A leucine on one strand of the target, a DUF3331 domain-containing protein from Burkholderiaceae, sat where the CDR1 and CDR2 loops of a 118-residue nanobody converged. Every structure and outcome described here came from prediction, and none from experiment.

Target sequence: MQTLAPAANGMRITILESSGDRLLVRWVESGKCHFGEQRWRLGIASRSGTCALSGQYIRRGQMVYRPAERPRPPNHTAMIAPEALAQRL

Starting nanobody: QVQLVESGGGLVQPGGSLRLSCVDSRSSSDDSIRNWYRQAPGKERELVAALLGRGRRLYADSVKGRFTISRDNAKNTVYLQMRDLKPEDTAVYYCNLFDLSNPPYTPWGQGTQVTVSS

Backbone model:
């Protein structure tokens, strides 16, 4: 388990587990939402945006991790680029 | 370092088929995510297909039902079977490997040209 520093004040994101196409993510966004364990899976970005971990640009059609919980969570538009996970090493 | 070599491209008529191959000269872990991308002139490189761990496959909407990604572990080879080819599939096709345990993306190779024209 490794904690990665958030890009914005009041936000902390921790990658609890990672395995192939799946992540288990702790998501703490002060004053908004908090998930102790949230499932994320690889998919294809449906729109452009930014990586929640690194702030890097994400293009539509790019491979990204996204929340895979039901019902759709408040952070359903969040994306994590696989490259951002590489920085741990 | 990982060396990926694409082959199998060529000139084909609309409706035709091709099978692309991507040979990894080094053994990569089973957890590696194997991808095919393509780039047409004047366009950005786009994901075509990915073979994820545990057998899950992703496809761009434009190729679903026509393309199939697969792997032969004994030969360290990833295939892209393309059927019902269309002129818009014309592009240079590249394979790529992503591995969360060894994170730097594999450098892009030269690719293999696929041309679909009547």
């Amino acid at each position: 388990m490794q904690t990665l520093a958030p890009a914005a004040n009041g936000m902390r994101i921790t990658i609890l587990e990672s395995s192939g196409d799946r992540l288990l993510v702790r998501w703490v966004e002060s004053g908004k939402c908090h998930f102790g364990e949230q499932r994320w899976r690889l998919g294809i970005a449906s729109r452009s945006g930014t990586c929640a971990l690194s702030g890097q640009y994400i293009r539509r059609g790019q491979m990204v991790y996204r929340p895979a919980e039901r019902p759709r969570p408040p952070n359903h538009t969040a994306m994590i680029a696989p490259e951002a996970l590489a920085q741990r090493l | 370092q990982v060396q990926l070599v694409e082959s199998g491209g060529g000139l084909v008529q609309p409706g035709g088929s091709l099978r692309l191959s991507c040979v990894d000269s080094r053994s990569s872990s089973d957890d590696s995510i194997r991808n095919w991308y393509r780039q047409a002139p004047g366009k950005e490189r786009e994901l075509v297909a990915a073979l994820l761990g545990r057998g899950r496959r992703l496809y761009a909407d434009s190729v679903k039902g026509r393309f199939t990604i697969s792997r032969d572990n004994a030969k360290n080879t990833v295939y892209l079977q393309m059927r019902d080819l269309k002129p818009e599939d014309t592009a240079v096709y590249y394979c790529n490997l992503f591995d969360l345990s060894n994170p730097p993306y594999t450098p892009w190779g030269q690719g293999t040209q696929v041309t679909v024209s009547s």

Numbering runs sequentially along each chain, without an antibody scheme. All substitutions were in the nanobody, and each variant was compared with the reference, the best design up to that point.

At the start, I33 in CDR1 lay against target L42 and M63. In CDR2, L52 touched target D21 and L42, R56 paired with D21, and L58 covered G43 and I44. Framework residues E44 and L47 met target R59 and I44, respectively, while CDR3 reached target P82, L85 and L89.

## Variant 1: L58I

Here was the picture for L58I: it was predicted to bind the target worse. The CDR2 leucine had rested on target strand residues G43 and I44, and with isoleucine no reliable pose emerged. Both side chains are equally large, but isoleucine branches nearer the backbone, so shape probably mattered here. The starting design remained the reference.

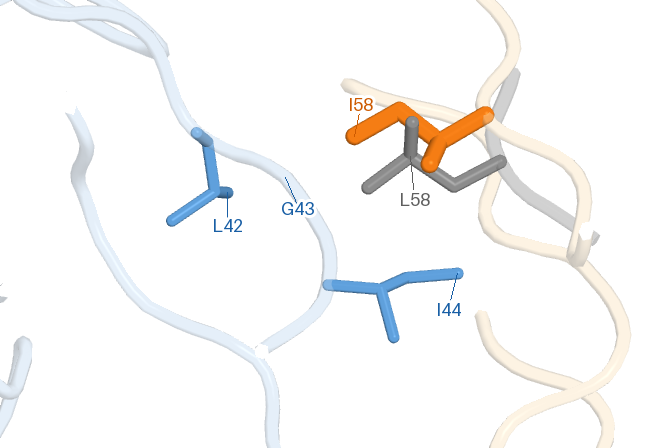
L58I is shown near target L42, G43 and I44, with the old side chain gray, the new one orange and target residues blue, as in all close-ups. Each close-up shows one of several predicted models, with close polar atoms joined by dashes; the description keeps to bonds found in a majority of the models.

## Variant 2: R56E

The predicted binding outlook for R56E was negative. The CDR2 arginine had formed a salt bridge with target D21 and a hydrogen bond to the L42 backbone, while lying against the like-charged R41. The variant could not be placed with confidence. Glutamate might have suited R41, but it would repel D21 and cannot donate that hydrogen bond, which likely outweighed any gain. It was dropped.

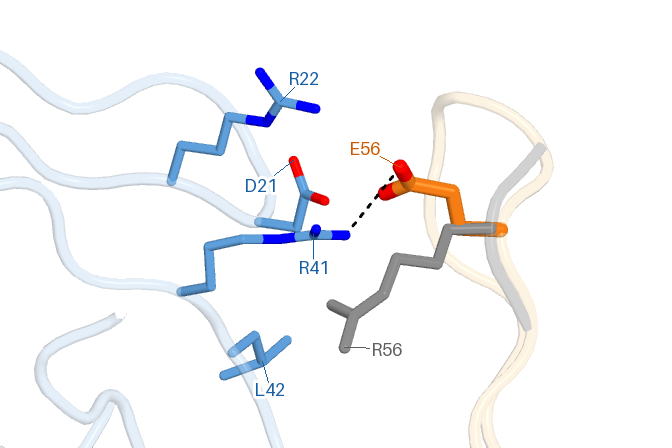
R56E is shown with target D21, R22, R41 and L42.

## Variant 3: S29F+R54G+F98L

In a word, the prediction for S29F+R54G+F98L was neutral. CDR1 position 29 had no lasting contact before or after. In CDR2, glycine removed the contact of R54 with target R22, along with their charge repulsion. In CDR3, leucine touched target P82 as phenylalanine had, though L100 lost target L85. Gains and losses may have cancelled, and the reference stayed.

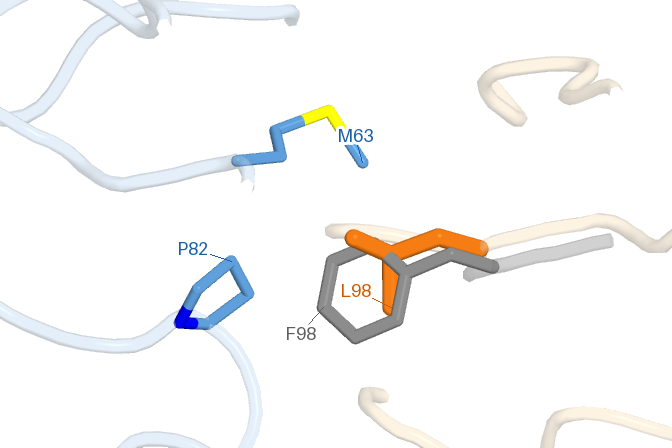
F98L is shown with target M63 and P82.

## Variant 4: P103Y

P103Y was predicted to bind the target better. The CDR3 proline had touched target L89, whereas tyrosine lay against A86 on a target helix. Alanine's small side chain leaves room for a broad ring, and removing proline may also have let the loop settle differently. This variant became the reference.

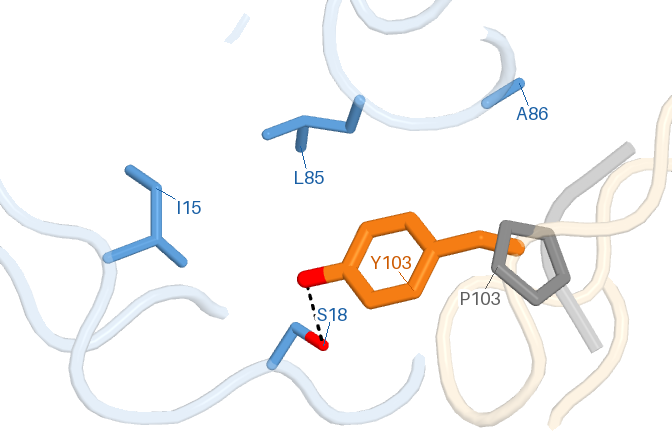
P103Y is shown with target I15, S18, L85 and A86, the old binder laid onto the new pose.

## Variant 5: I33A+S101R+Y103P

For I33A+S101R+Y103P, the predicted binding outlook was strongly negative. In the reference, I33 had touched target L42, S101 had grazed S18 and Y103 had covered A86. The variant had no dependable pose. Restoring proline undid the previous gain, but its share could not be separated from trimming I33 or adding a long, charged arginine to CDR3. None was kept.

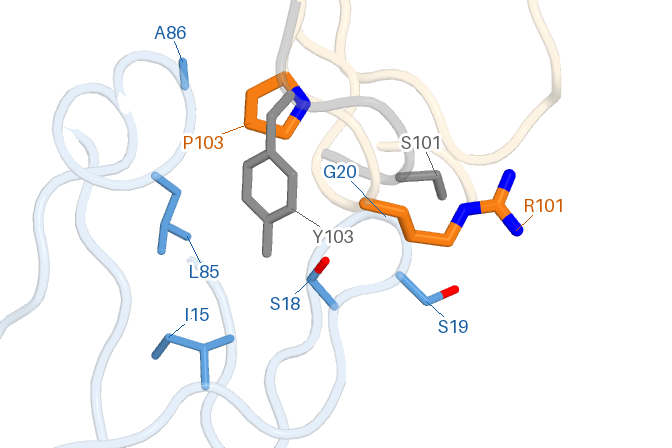
Y103P and S101R are shown with target I15, S18, S19, G20, L85 and A86, the variant laid onto the earlier pose.

## Variant 6: L52I

Summed up in a word, L52I was predicted to be neutral. Isoleucine kept the leucine's contacts with target D21 and L42, suggesting that either aliphatic shape fitted this CDR2 position. Elsewhere, the backbone of framework R45 gained a hydrogen bond to target R59, and L100 lost a contact with target Y65. The reference retained leucine.

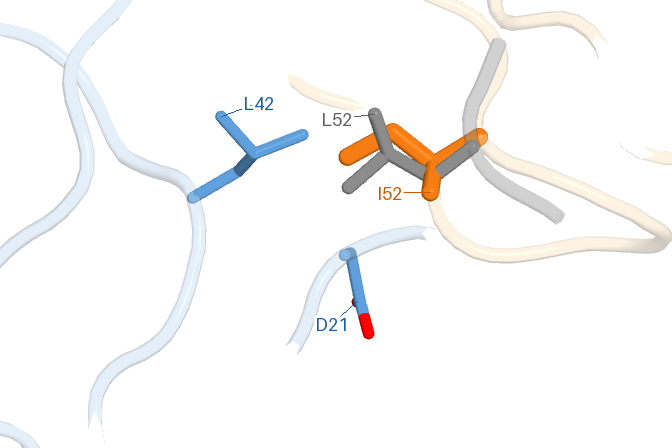
L52I is shown with target D21 and L42.

## Variant 7: I33S

The I33S variant was expected to bind about as well as the reference. Isoleucine had leaned on target L42, while the small, polar serine only brushed G20, and the pose moved. The E44 salt bridge to target R59 disappeared, as did the contacts of L52 and R56 with target L42. In exchange, framework Y37 reached target E83, and L47 reached L42 and P82. These new contacts may have compensated, but serine was not adopted.

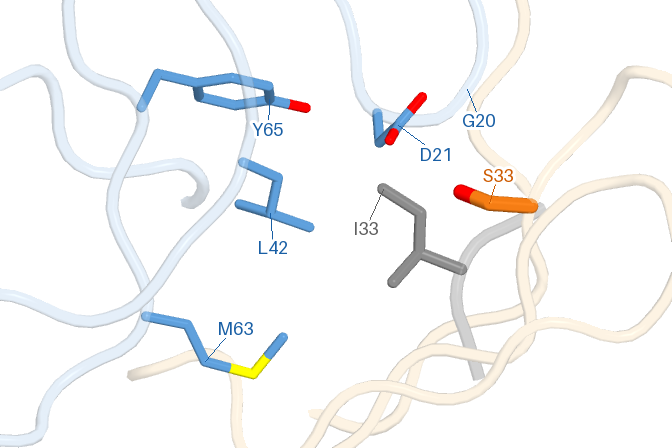
I33S is shown with target G20, D21, L42, M63 and Y65.

## Variant 8: S101D

The predicted binding outlook for S101D was neutral. The CDR3 serine had only skimmed target S18, and aspartate found no consistent partner. The pose shifted, with F98 gaining target L42 and L100 losing Y65. A charge at the rim can remain in water, which may explain the tolerance. The reference was unchanged.

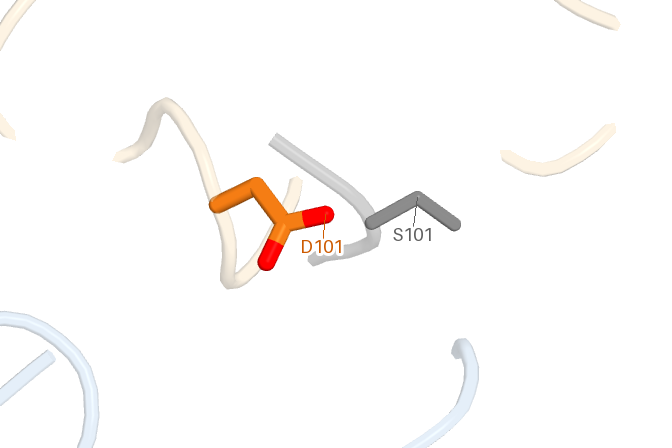
S101D is shown with the old binder laid onto the new pose and no target residue near enough to draw.

## Variant 9: L52I+L58V+L100F

The short verdict on L52I+L58V+L100F was far worse predicted binding. L52 had touched target D21 and L42, L58 had spanned G43, I44 and M63, and L100 had met Y65 and L85. No credible pose remained. Since L52I alone had been tolerated, suspicion fell on the shorter valine, the bulkier phenylalanine or the combination. Valine shares the early branching of isoleucine, which had fared poorly at 58. The variant was discarded.

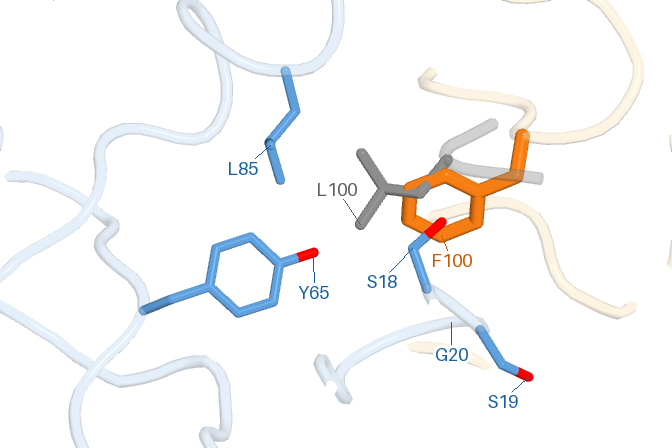
L100F is shown with target S18, S19, G20, Y65 and L85, the variant laid onto the earlier pose.

## Variant 10: T106S

With T106S, the nanobody was predicted to bind better. Neither threonine nor serine at this CDR3 position held a contact with the target. Around it, I33 moved from target L42 to D21, P104 replaced Y103 against target A86, and the R45 backbone bonded to target R59. Removing a methyl group may have relaxed the loop, though the contacts did not explain the gain. This became the reference, carrying P103Y+T106S.

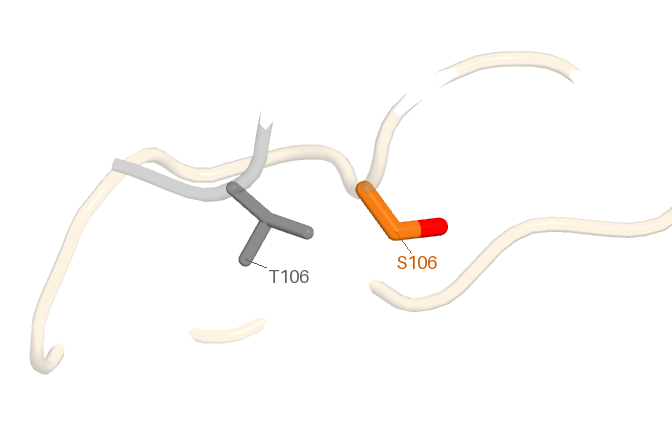
T106S is shown with no target residue near enough to draw.

## Variant 11: L58Y

The predicted binding outlook for L58Y was unfavorable. Leucine had covered target G43, I44 and M63, but tyrosine kept only I44. Although I33 and F98 gained target L42, L47 lost I44, L52 lost D21 and the R45 bond to R59 vanished. The rigid ring probably fitted this strand surface less well, again pointing to a preference for leucine's shape. Leucine stayed.

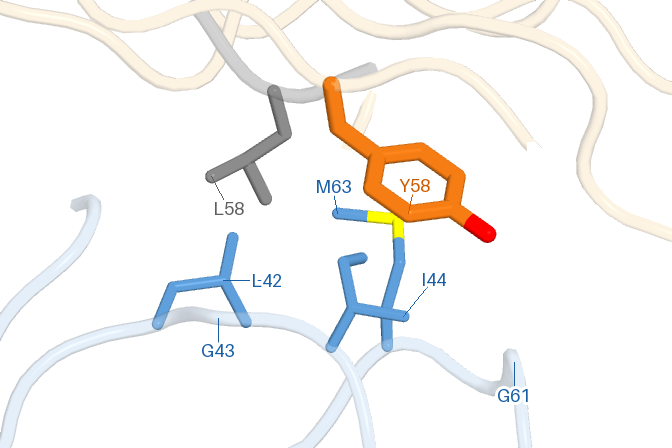
L58Y is shown with target L42, G43, I44, G61 and M63.

## Variant 12: L52S+F98D+Y103R

Put briefly, L52S+F98D+Y103R was far worse in predicted binding. L52 had rested on target D21 and L42, and F98 on M63, Y65 and P82, while Y103 had no stable contact in this reference. The variant yielded no trustworthy pose. Serine removed nonpolar surface, and aspartate put a charge at a hydrophobic patch. Either could have been costly, but no substitution was isolated and none was retained.

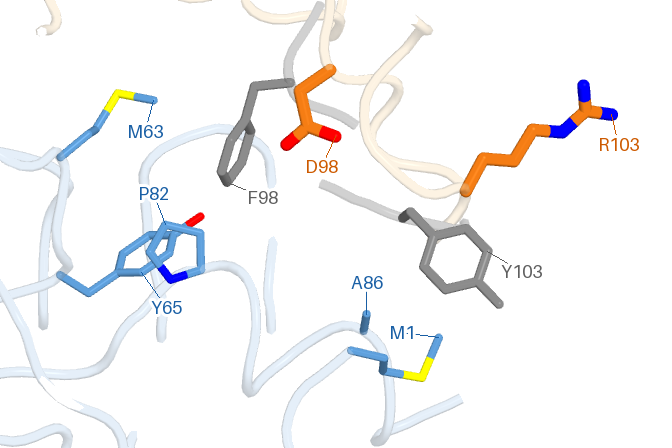
F98D and Y103R are shown with target M1, M63, Y65, P82 and A86, the variant laid onto the earlier pose.

## Variant 13: I33L+L52R+P104F

I33L+L52R+P104F was predicted to bind the target much worse. I33 had touched target D21, L52 both D21 and L42, and P104 the helical E83 and A86. The variant's placement was uncertain. Arginine might seem a match for D21, but it could have crowded target L42 and the nanobody's own R56. The other substitutions may also have contributed, and the reference stood.

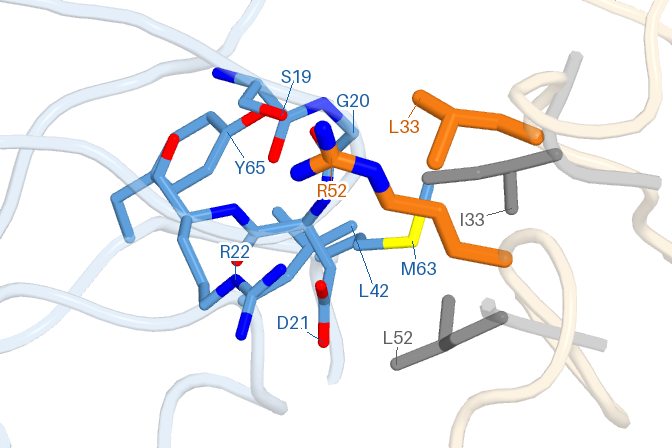
L52R and I33L are shown with target S19, G20, D21, R22, L42, M63 and Y65, the variant laid onto the earlier pose.

## Variant 14: R56Y

The predicted binding outlook for R56Y was strongly negative. Arginine had supplied the salt bridge to target D21 and the hydrogen bond to the L42 backbone, and without it the pose was again unresolved. Tyrosine avoids repelling target R41, yet, like glutamate, it lacks a positive charge for D21. Both results suggested that arginine anchored CDR2, and it was kept.

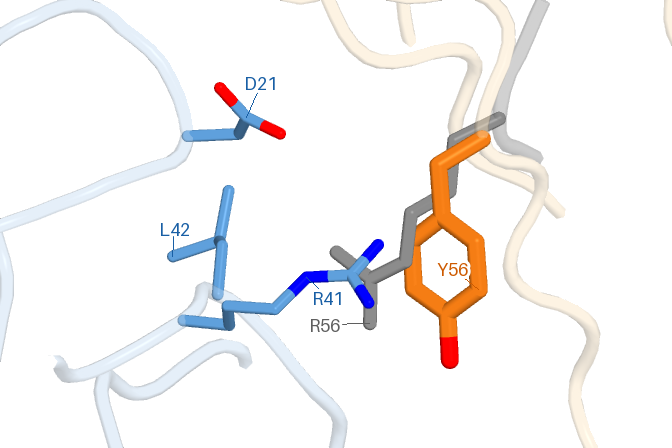
R56Y is shown with target D21, R41 and L42.

## Variant 15: L52F

In brief, the prediction for L52F was far worse. Leucine had nestled against target D21 and L42, while phenylalanine gave no convincing pose. Because isoleucine had been accepted, the likely problem was the ring's size and flatness, and being hydrophobic was apparently not enough. The substitution was set aside.

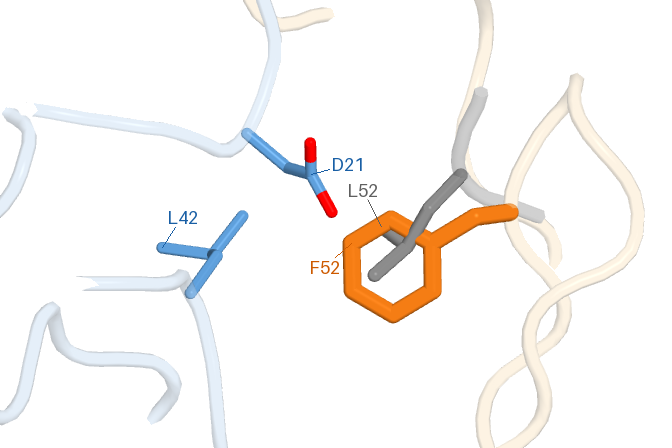
L52F is shown with target D21 and L42.

## Variant 16: P104E

P104E was expected to bind about the same as the reference. The CDR3 proline had touched target E83 and A86, while glutamate made no persistent contact, perhaps avoiding the acidic E83. In the shifted pose, L47 gained target M63, L100 moved from L85 to G20, Y103 formed a hydrogen bond with S18, and I33 lost D21. The exchange appeared even, and the reference kept proline.

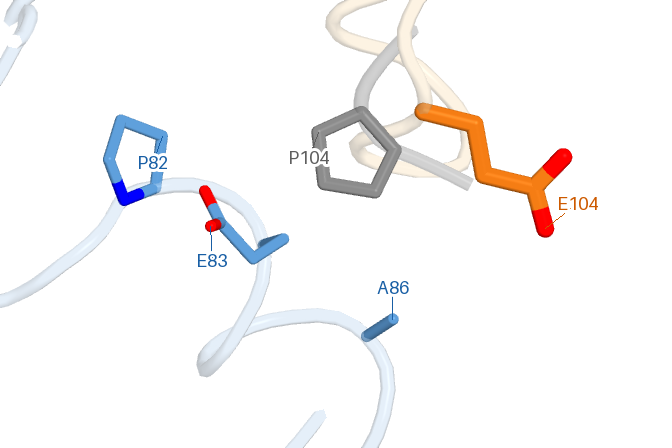
P104E is shown with target P82, E83 and A86.

## Variant 17: Y103H

The predicted binding outlook for Y103H was neutral. Tyrosine had no regular target contact in this reference, and neither did histidine, although L47 gained target M63. A smaller, more polar ring apparently cost little in this arrangement of CDR3. Tyrosine was carried on.

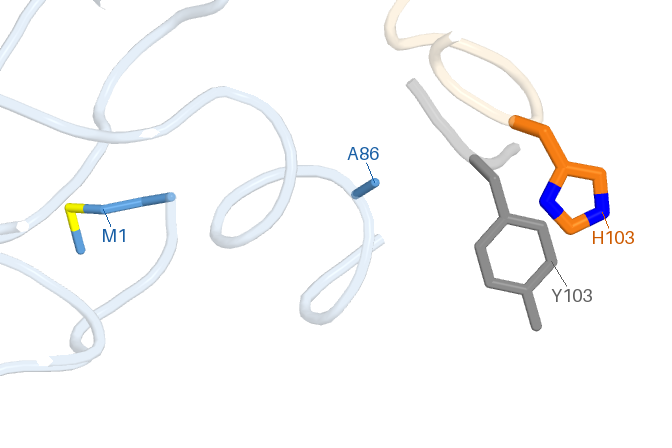
Y103H is shown with target M1 and A86.

## Variant 18: N35Q+L52I+P104E

Summed up, N35Q+L52I+P104E was far better in predicted binding. In CDR1, asparagine had scarcely reached target M63, whereas the longer glutamine packed against it. I52 kept target D21 and L42, and E104 gave up the proline's contacts with E83 and A86.

The pose shifted, bringing I33 and L47 onto target M63 and forming a hydrogen bond between the backbones of L47 and target G61. R54 was no longer close to the like-charged target R22, while I33 lost D21 and L100 lost L85. L52I and P104E had each been neutral alone, making N35Q a plausible contributor, but it was never tried separately and the three may have acted together. All were carried forward.

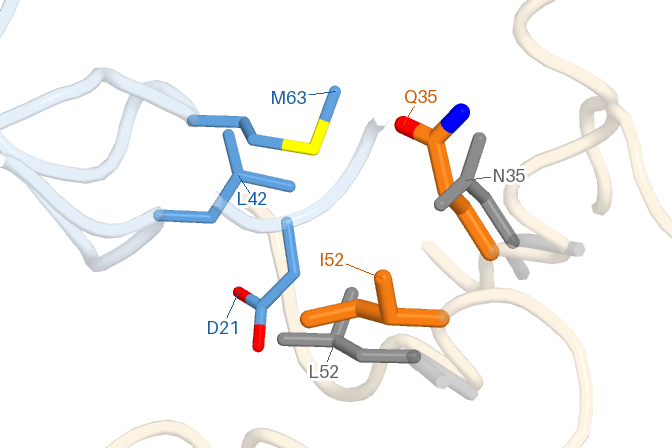
L52I and N35Q are shown with target D21, L42 and M63.

## The final design

The best design overall carried N35Q+L52I+P103Y+P104E+T106S. It was predicted to bind far better than the start, with a confidently modelled interface.

Final nanobody: QVQLVESGGGLVQPGGSLRLSCVDSRSSSDDSIRQWYRQAPGKERELVAALIGRGRRLYADSVKGRFTISRDNAKNTVYLQMRDLKPEDTAVYYCNLFDLSNYEYSPWGQGTQVTVSS

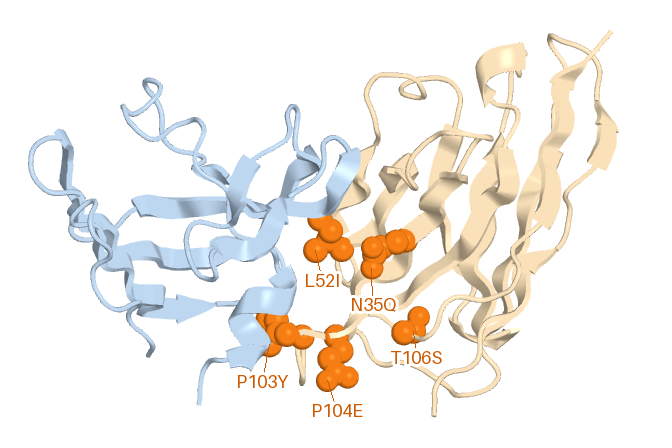
The final complex is shown with the target pale blue, the binder pale orange and side chains that differ from the start as orange spheres.

## What this target wants

The predictions favored close packing over the target strand residues L42, G43, I44 and M63. In the final model, nanobody I33, Q35, L47, F98 and Y105 surrounded target M63, suggesting a need for uncharged side chains long enough to reach it. CDR2 was the most demanding region, favoring arginine at 56 for target D21 and the L42 backbone, leucine or isoleucine at 52, and leucine at 58. The framework added a salt bridge from E44 to target R59 and a backbone hydrogen bond from L47 to target G61.

Along the target's helical residues, the predictions favored a hydrophobic side chain at 98 against P82, and tyrosine over proline at 103, where it finally covered L85 and A86 and bonded to S18. Serine was preferred to threonine at 106 despite making no contact, and positions 101 and 104 tolerated acidic residues.

The predictions argued against replacing R56, placing an aromatic ring at 52 or 58, or using an early-branching side chain at 58. A charge at 52 or 98 also looked risky, though that evidence came only from combined substitutions.